Tuning a nanobody against a response regulator receiver domain

The target is a response regulator receiver domain-containing protein from Sphaerotilaceae.

Target sequence, possibly a single domain of the protein: MKVALIEDNALLRRLMVTRLQAEASITVVGQACSENAALSTIALCAPDVVLVDLGIDGGSGLGVIERLRAARFRGRILVLSAQDRAAYEPRVLSCGADGFYDKASDFDRLVDELGTLANSAWMAE

Starting nanobody, numbered sequentially along the chain: QLQLVESGGGLVQPGGSLRLSCEASGFTFSLYYMYWYRQAPGKQRELVAFITNFGRTNYADSVKGRFTISRDNAKNTVYLQMNSLRPEDTAIYYCVTNLYTRRGFQLYWGKGTPVTVSS

Predicted structure:
């Protein structure tokens, strides 16, 4: 499963990549720290899943979501945020995200779920 | 084998209610997002509602407050409770999931269940 990570905190981004790639079925194919860099990276790497932090430098993770859907990205867009779920989940879904995950409490579960999906990949064509 | 089987469609008067069901098999249901789409005569398919694997829900503006999506992971079933039905809700309703394949995530469609709202 190809994953792109959009996070502007360099230390946190490294820790997240390490955790993601501990799953043998997950490959981090792209990383970006800004809205424009995210769109360029995703176009080149063609990930299955994009993980987006809402608090990216010089922009909004909401802008990334909207622009990816406008560019017809068909993969999953999953938001990782420290922001309050009740306040932000409706907004990210209306922008075209597939889910909201709490960065502190949901990240390990999210990684395990992605690994499970990748290991059970459907081959119907 | 992977299957999505819709049921509960039928004829109902305006202001009435129906409950659609979709029984799923052949995949790990608890990890998959489930979707209801509809297609009215002469129109394109439109998303009605979806529910995440965590039970979070989203609704089209046209059905918000009237329709409720839910899931029962123990029964591998997703539901659509449709209240205050209107003639414009007349459509074939499809159960859908977003399968992970070798080519990435792809939509998989049930056969549909017809709903007619007419006096």
């Amino acid at each position: 499963m190809k994953v792109a990570l959009i996070e502007d905190n360099a230390l946190l981004r490294r820790l997240m990549v390490t955790r993601l790639q501990a799953e043998a079925s997950i490959t981090v194919v792209g990383q970006a720290c800004s809205e424009n860099a995210a769109l360029s990276t995703i176009a080149l790497c063609a990930p299955d899943v994009v993980l987006v932090d809402l608090g990216i430098d010089g922009g909004s993770g909401l802008g990334v979501i909207e622009r990816l859907r406008a560019a017809r990205f068909r993969g999953r867009i999953l938001v990782l945020s420290a922001q309050d779920r009740a306040a932000y989940e409706p907004r990210v879904l209306s922008c075209g995200a597939d889910g909201f995950y709490d960065k502190a409490s949901d990240f390990d579960r999210l990684v395990d779920e992605l690994g499970t999906l990748a290991n059970s990949a459907w081959m119907a064509e | 084998q992977l299957q999505l089987v819709e049921s509960g469609g039928g004829l109902v008067q305006p202001g009435g209610s129906l409950r659609l069901s979709c029984e799923a098999s052949g995949f790990t249901f608890s990890l998959y997002y489930m979707y209801w789409y509809r297609q009215a005569p002469g129109k394109q398919r439109e998303l009605v509602a979806f529910i995440t694997n965590f039970g979070r829900t989203n609704y089209a503006d046209s059905v918000k407050g009237r329709f409720t999506i839910s899931r029962d992971n123990a029964k591998n079933t997703v539901y659509l409770q449709m209240n205050s039905l209107r003639p414009e809700d007349t459509a074939i309703y499809y159960c859908v999931t977003n399968l992970y394949t070798r080519r990435g995530f792809q939509l998989y469609w049930g056969k549909g269940t017809p709903v007619t709202v007419s006096s």

The structures and binding effects described here may be plausible, but all are computed and none is measured.

Problem: Phe105, in the binder's CDR3 loop, rests against target Arg76. What does p.Phe105Met do?

Solution: The variant ranks worse than the starting design, which remains the reference. It has no reliable modelled pose, so its contacts are unknown. A flat ring may suit the arginine better than a flexible chain does.

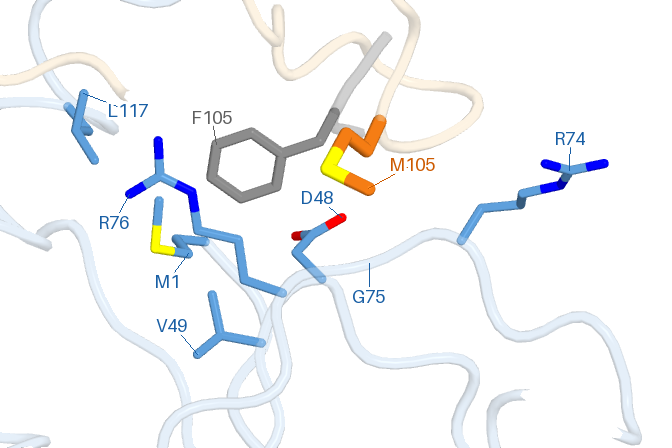
The p.Phe105Met substitution is overlaid on the reference pose, with the old side chain gray, the new one orange and target residues, including Asp48 and Arg76, blue. Here and below, any dashes link polar atoms that lie close in one sampled model; the text goes by what most predictions agree on, which may be fewer bonds.

Problem: In CDR1, Leu31 touches target Glu113, Thr116 and Leu117, while Tyr33 meets target Arg76 and Asp98. CDR3's Gly104 grazes target Asp48. How do p.Leu31Tyr, p.Tyr33Glu and p.Gly104His fare together?

Solution: They underperform in silico, and the binder cannot be placed with confidence. Glutamate might be repelled by target Asp98, though any of the three substitutions could be responsible.

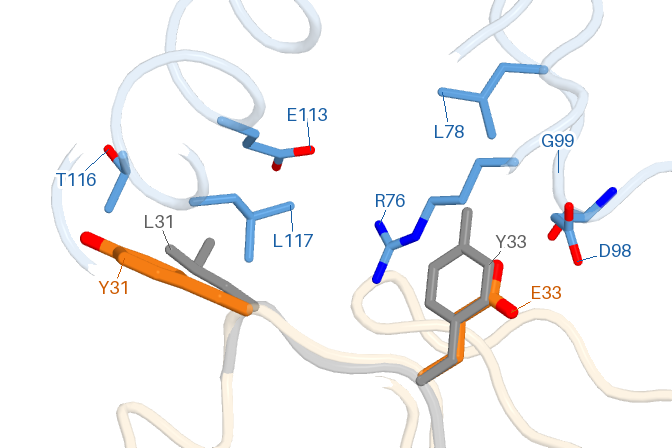
Here p.Leu31Tyr and p.Tyr33Glu are overlaid on the reference pose near target Arg76, Asp98 and Leu117.

Problem: CDR1's Tyr32 lies against target Leu117, and CDR3's Arg103 has no lasting partner. What comes of p.Tyr32Phe with p.Arg103Lys?

Solution: The pair is predicted to be harmful, and the pose is uncertain. Both ring and positive charge are preserved, and the contacts offer no explanation.

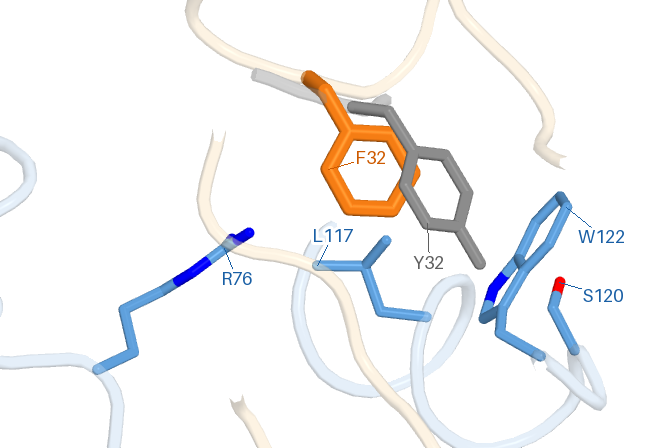
This view shows p.Tyr32Phe with target Arg76, Leu117 and Trp122.

Problem: Phe50 and Asn53, in CDR2, make no consistent contact with the target. What if p.Phe50Leu and p.Asn53Asp accompany p.Tyr32Phe, beside target Leu117?

Solution: This variant is inferior by the score and lacks a dependable pose. Losing the binder's Tyr32 hydroxyl may matter, but that change is not tested alone.

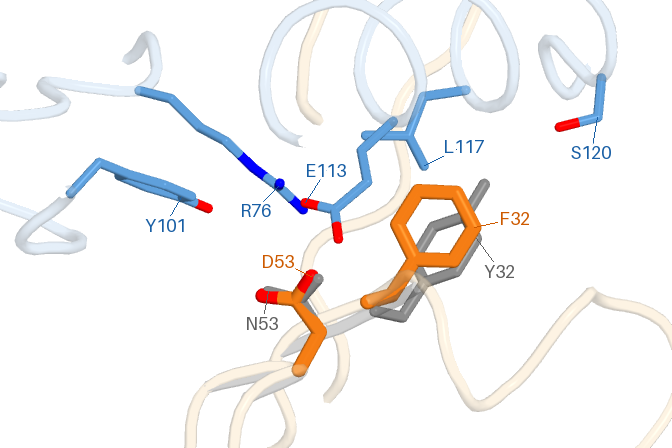
Overlaid on the reference pose, p.Tyr32Phe and p.Asn53Asp appear with target Tyr101, Glu113 and Leu117.

Problem: Neither Asn53 nor its CDR2 neighbor Arg56 steadily engages the target. Do p.Asn53Ser and p.Arg56Ser make a difference?

Solution: They are predicted to diminish binding, and no convincing complex emerges. With no steady contact to lose at either position, the cause is unclear.

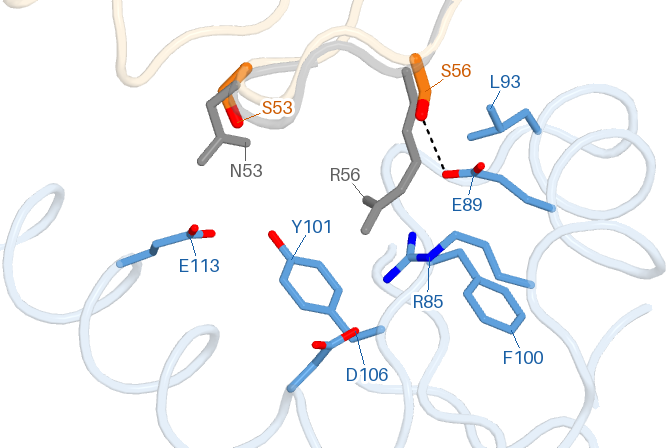
Target Arg85, Glu89 and Tyr101 are drawn around p.Asn53Ser and p.Arg56Ser.

Problem: Binder residues Asn53 and Arg103 both lack a regular partner. What happens when p.Asn53Ala and p.Arg103Gly trim them back?

Solution: The design ranks worse, with its placement unresolved. Glycine could loosen CDR3, although that is a guess from general chemistry.

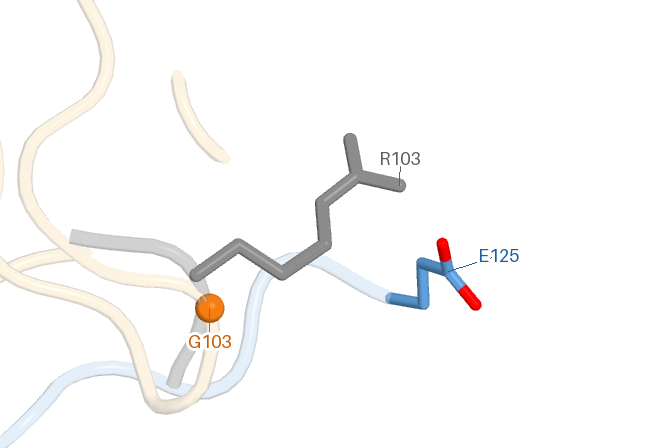
The p.Arg103Gly substitution appears with target Glu125.

Problem: Binder Tyr33 leans on target Arg76 and Asp98. In CDR3, Arg102 brushes target Trp122 and Met123, and Gly104 brushes target Asp48. What follows from p.Tyr33Trp, p.Arg102Tyr and p.Gly104Glu?

Solution: Predicted binding diminishes, and the new contacts cannot be trusted. Tryptophan may crowd its site, or glutamate may sit poorly near the acidic target Asp48.

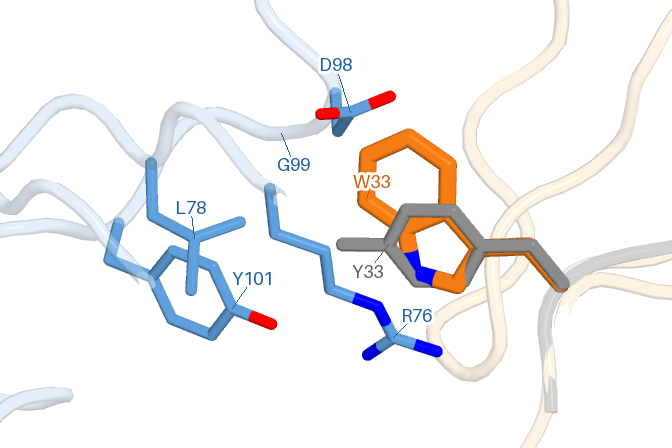
Set on the reference pose, p.Tyr33Trp is shown with target Arg76, Asp98 and Tyr101.

Problem: Binder Leu31 covers the target helix at Glu113, Thr116 and Leu117, and CDR3's Thr101 touches target Trp122. How does p.Leu31Thr plus p.Thr101Arg compare?

Solution: It underperforms the reference in silico and yields no clear pose. Threonine offers the helix less nonpolar surface, which may contribute, but so may the bulky new arginine.

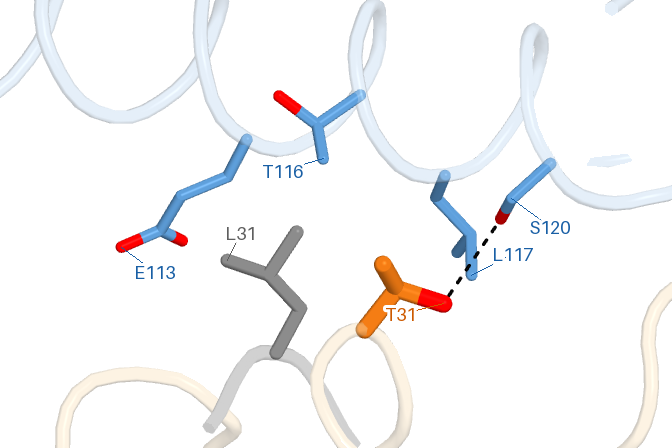
The close-up shows p.Leu31Thr beside target Glu113, Thr116 and Leu117.

Problem: Binder Arg56 has no stable contact, whereas Phe105 sits on target Arg76. What is the effect of p.Arg56Asp with p.Phe105Gln?

Solution: The combination is predicted to be harmful and leaves the binding geometry uncertain. Like the methionine variant, it is consistent with a preference for a ring at binder position 105, though the charge reversal confounds the comparison.

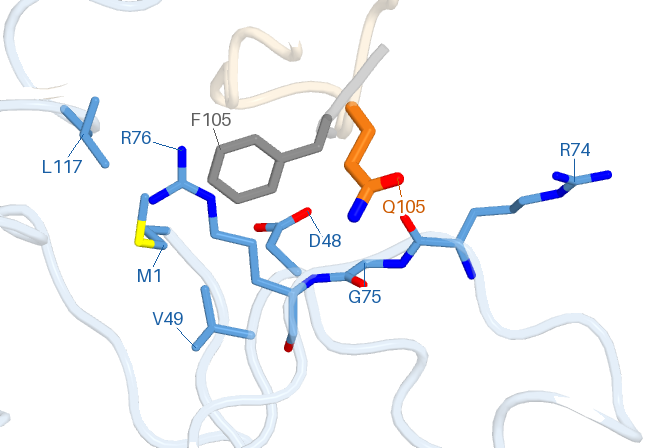
Target Asp48, Val49 and Arg76 surround p.Phe105Gln, overlaid on the reference pose.

Problem: The reference is still the starting design. Its Tyr32 contacts target Leu117, its Tyr33 target Arg76 and Asp98, and its CDR3 Leu99 target Trp122. What do p.Tyr32Asn, p.Tyr33Asn and p.Leu99Ile do?

Solution: This variant ranks far better and becomes the reference. Asn32 hydrogen-bonds to target Arg76, and Asn33 to the backbone of target Asp98. Ile99 has no steady contact, and binder Thr101 also lets go of target Trp122. Elsewhere, binder Tyr35 gains a hydrogen bond to target Asp98, while binder Phe50 and Thr52 settle against target Leu93.

Small amides plausibly suit this polar patch better than two large rings, and may let neighboring residues reach the target. The three substitutions arrive together, so none can take sole credit.

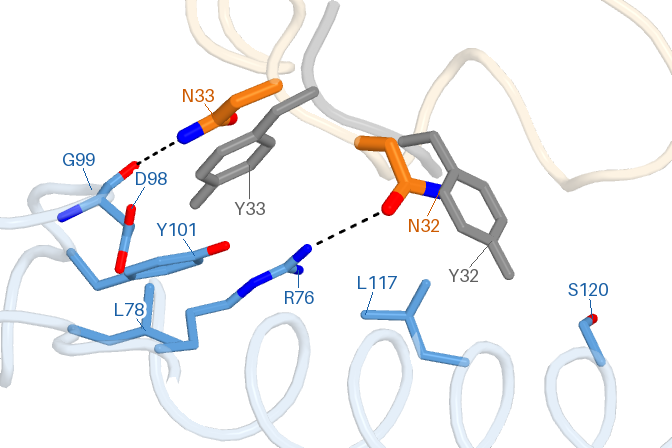
Both p.Tyr32Asn and p.Tyr33Asn are shown with target Arg76, Asp98 and Leu117.

Problem: Binder Arg56 now forms a salt bridge with target Glu89, close to the like charge of target Arg85. CDR3's Tyr100 nestles among target Met1, Asp48, Ala118 and Ala121, hydrogen-bonding to Asp48 and the Met1 backbone. Binder Arg103 skims target Glu125. What about p.Arg56Leu, p.Tyr100Val and p.Arg103Trp?

Solution: The result is far inferior by the score, with no trustworthy pose. Valine has neither the reach nor the hydroxyl of tyrosine, making it a likely contributor, and leucine cannot form the salt bridge.

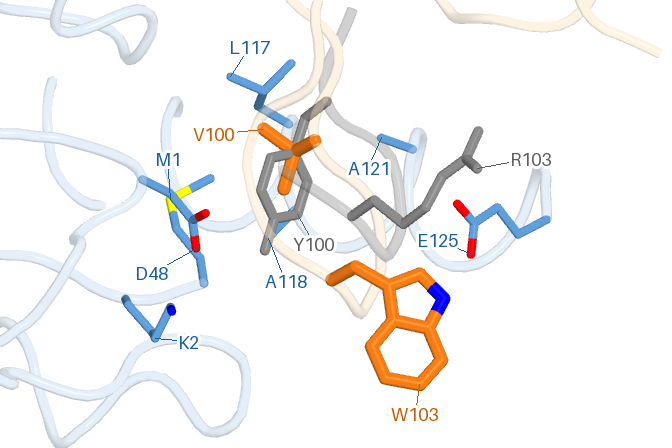
Target Met1, Asp48, Ala121 and Glu125 are drawn with p.Tyr100Val and p.Arg103Trp.

Problem: CDR3's Asn98 only just reaches target Arg74 and Arg76. What does lengthening it with p.Asn98Gln do?

Solution: It ranks worse, so asparagine stays. Gln98 does form a hydrogen bond to the backbone of target Arg74, so the contacts do not account for the decline.

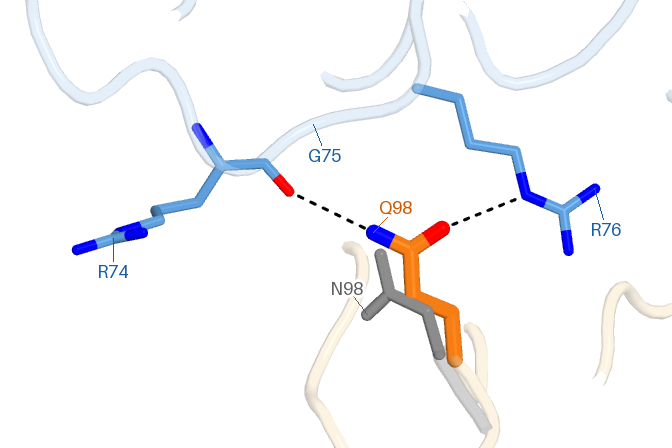
Here p.Asn98Gln sits beside target Arg74, Gly75 and Arg76.

Problem: Binder Asn53 lightly contacts target Tyr101 and Glu113, and binder Arg56 pairs with target Glu89 near target Arg85. How do p.Asn53Thr and p.Arg56Ser perform?

Solution: They outperform the reference in silico, and both are carried forward. Thr53 grazes target Tyr101, and Ser56 hydrogen-bonds to target Glu89. Binder Arg102 picks up target Met123, while binder Tyr100 loses its bond to the target's Met1 backbone.

Serine may keep a hold on the glutamate while avoiding repulsion from target Arg85. Yet it ranks worse alongside p.Asn53Ser in the starting design, so any benefit seems to depend on the threonine or the remodelled interface.

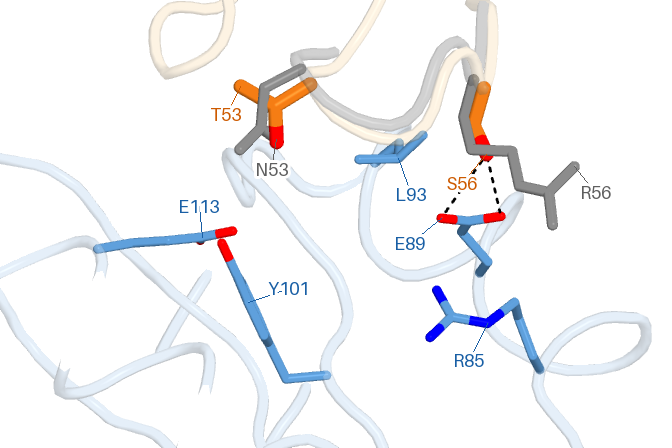
The p.Asn53Thr and p.Arg56Ser substitutions appear with target Arg85, Glu89 and Tyr101.

Problem: Binder Asn33 bonds to the backbone of target Asp98, and Thr52 touches target Leu93. Binder Tyr100 occupies its niche, with a hydrogen bond to target Asp48 and a backbone-to-backbone bond with target Trp122. What results from p.Asn33Ser, p.Thr52Ala and p.Tyr100Phe?

Solution: The set is predicted to diminish binding sharply and is dropped. Ser33 and Ala52 make only glancing contacts. Phe100 keeps the packing but neither hydrogen bond. Binder Tyr35 and Asn58 lose their bonds to target Asp98 and Ser94, respectively, and binder Phe54 trades target Arg109 for Gly99. These small trims probably unravel a polar network together, which the retained packing cannot make up for.

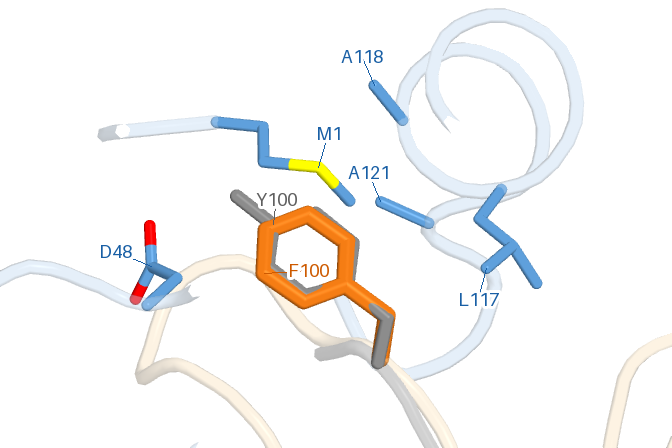
Target Met1, Asp48, Ala118 and Ala121 frame p.Tyr100Phe.

Problem: With Thr53 and Ser56 in the reference, binder Asn98 still scarcely meets target Arg74 and Arg76. How does p.Asn98Gln fare in this setting?

Solution: It is again inferior by the score and is not kept. Gln98 bonds to both target Arg76 and the Arg74 backbone. However, framework Leu2 leaves target Trp122, binder Tyr100 loses its backbone bond to that residue, and binder Arg102 leaves target Met123. The earlier glutamine variant declines without these losses, so a shared cause might be strain from fitting the longer side chain.

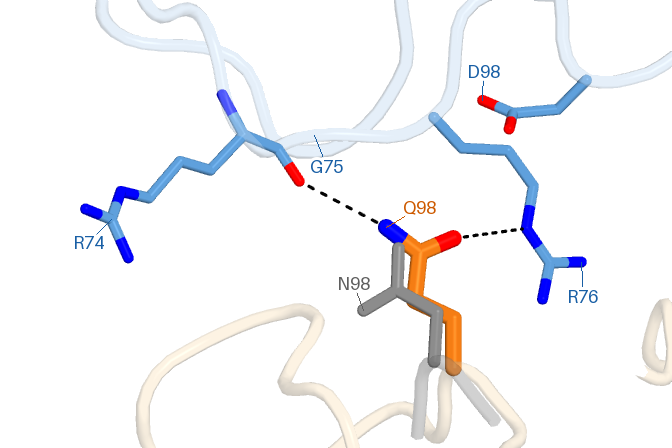
This view places p.Asn98Gln among target Arg74, Arg76 and Asp98.

Problem: CDR2's Phe54 rests against target Arg85, Tyr101 and Arg109. What does adding a hydroxyl through p.Phe54Tyr do?

Solution: The substitution is predicted to be helpful and joins the reference. Tyr54 lies against target Glu89, Gly99 and Tyr101, hydrogen-bonding to Glu89 and the backbone of target Phe100. Binder Asn58 gains contact with target Leu93, and binder Asn98 and Tyr100 bond to the backbones of target Arg74 and Met1, respectively.

The hydroxyl likely anchors the ring where polar partners are available. The same contacts with target Trp122 and Met123 disappear as in the preceding variant, suggesting that they are dispensable.

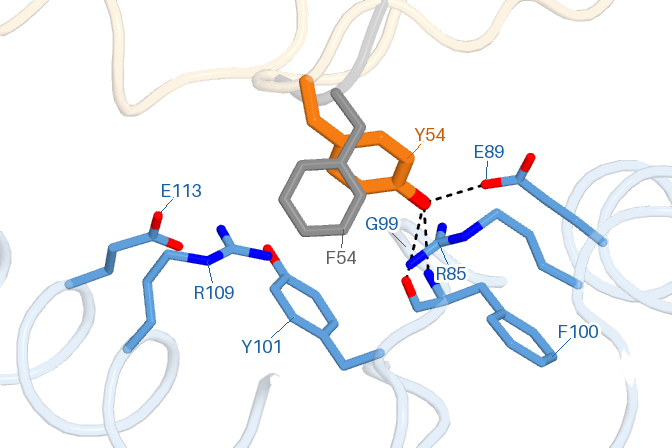
The p.Phe54Tyr substitution is shown with target Glu89, Gly99, Phe100 and Tyr101.

That variant is the best overall, ranking far better than the start, with a confidently predicted interface. It carries p.Tyr32Asn, p.Tyr33Asn, p.Asn53Thr, p.Phe54Tyr, p.Arg56Ser and p.Leu99Ile.

Final sequence: QLQLVESGGGLVQPGGSLRLSCEASGFTFSLNNMYWYRQAPGKQRELVAFITTYGSTNYADSVKGRFTISRDNAKNTVYLQMNSLRPEDTAIYYCVTNIYTRRGFQLYWGKGTPVTVSS

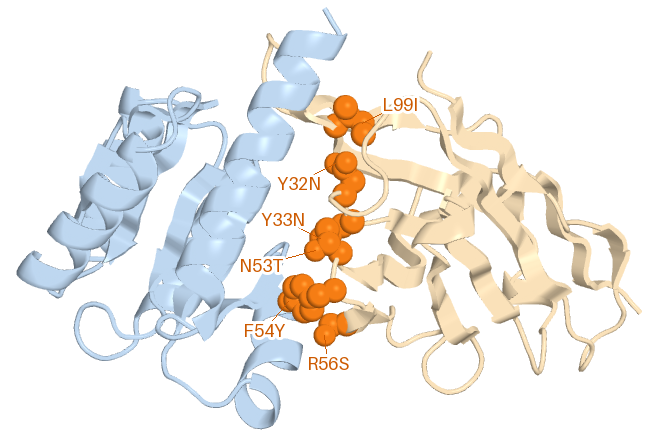
The whole final complex has the target in pale blue and the binder in pale orange, with side chains that differ from the start as orange spheres.

Against this target, the predictions favor well-placed hydrogen bonds supported by nonpolar packing. In CDR1, that means small amides at 32 and 33 and tyrosine at 35, facing target Arg76 and Asp98, with leucine at 31 on the helix around target Leu117. In CDR2, they favor tyrosine at 54 and serine at 56 toward target Glu89, with threonine at 53, while binder Phe50, Thr52 and Asn58 cover target Leu93. In CDR3, they favor asparagine at 98, tyrosine at 100 for both packing and bonding to target Asp48, and phenylalanine at 105 against target Arg76. Binder Arg102 also forms a modelled salt bridge with target Glu125, though its value is not tested alone.

The clearest things to avoid in the binder are glutamine at 98 and methionine at 105, each predicted to be harmful by itself. Combined substitutions also argue, less directly, against bulky or acidic residues at 33 and against removing the hydroxyl or ring at 100.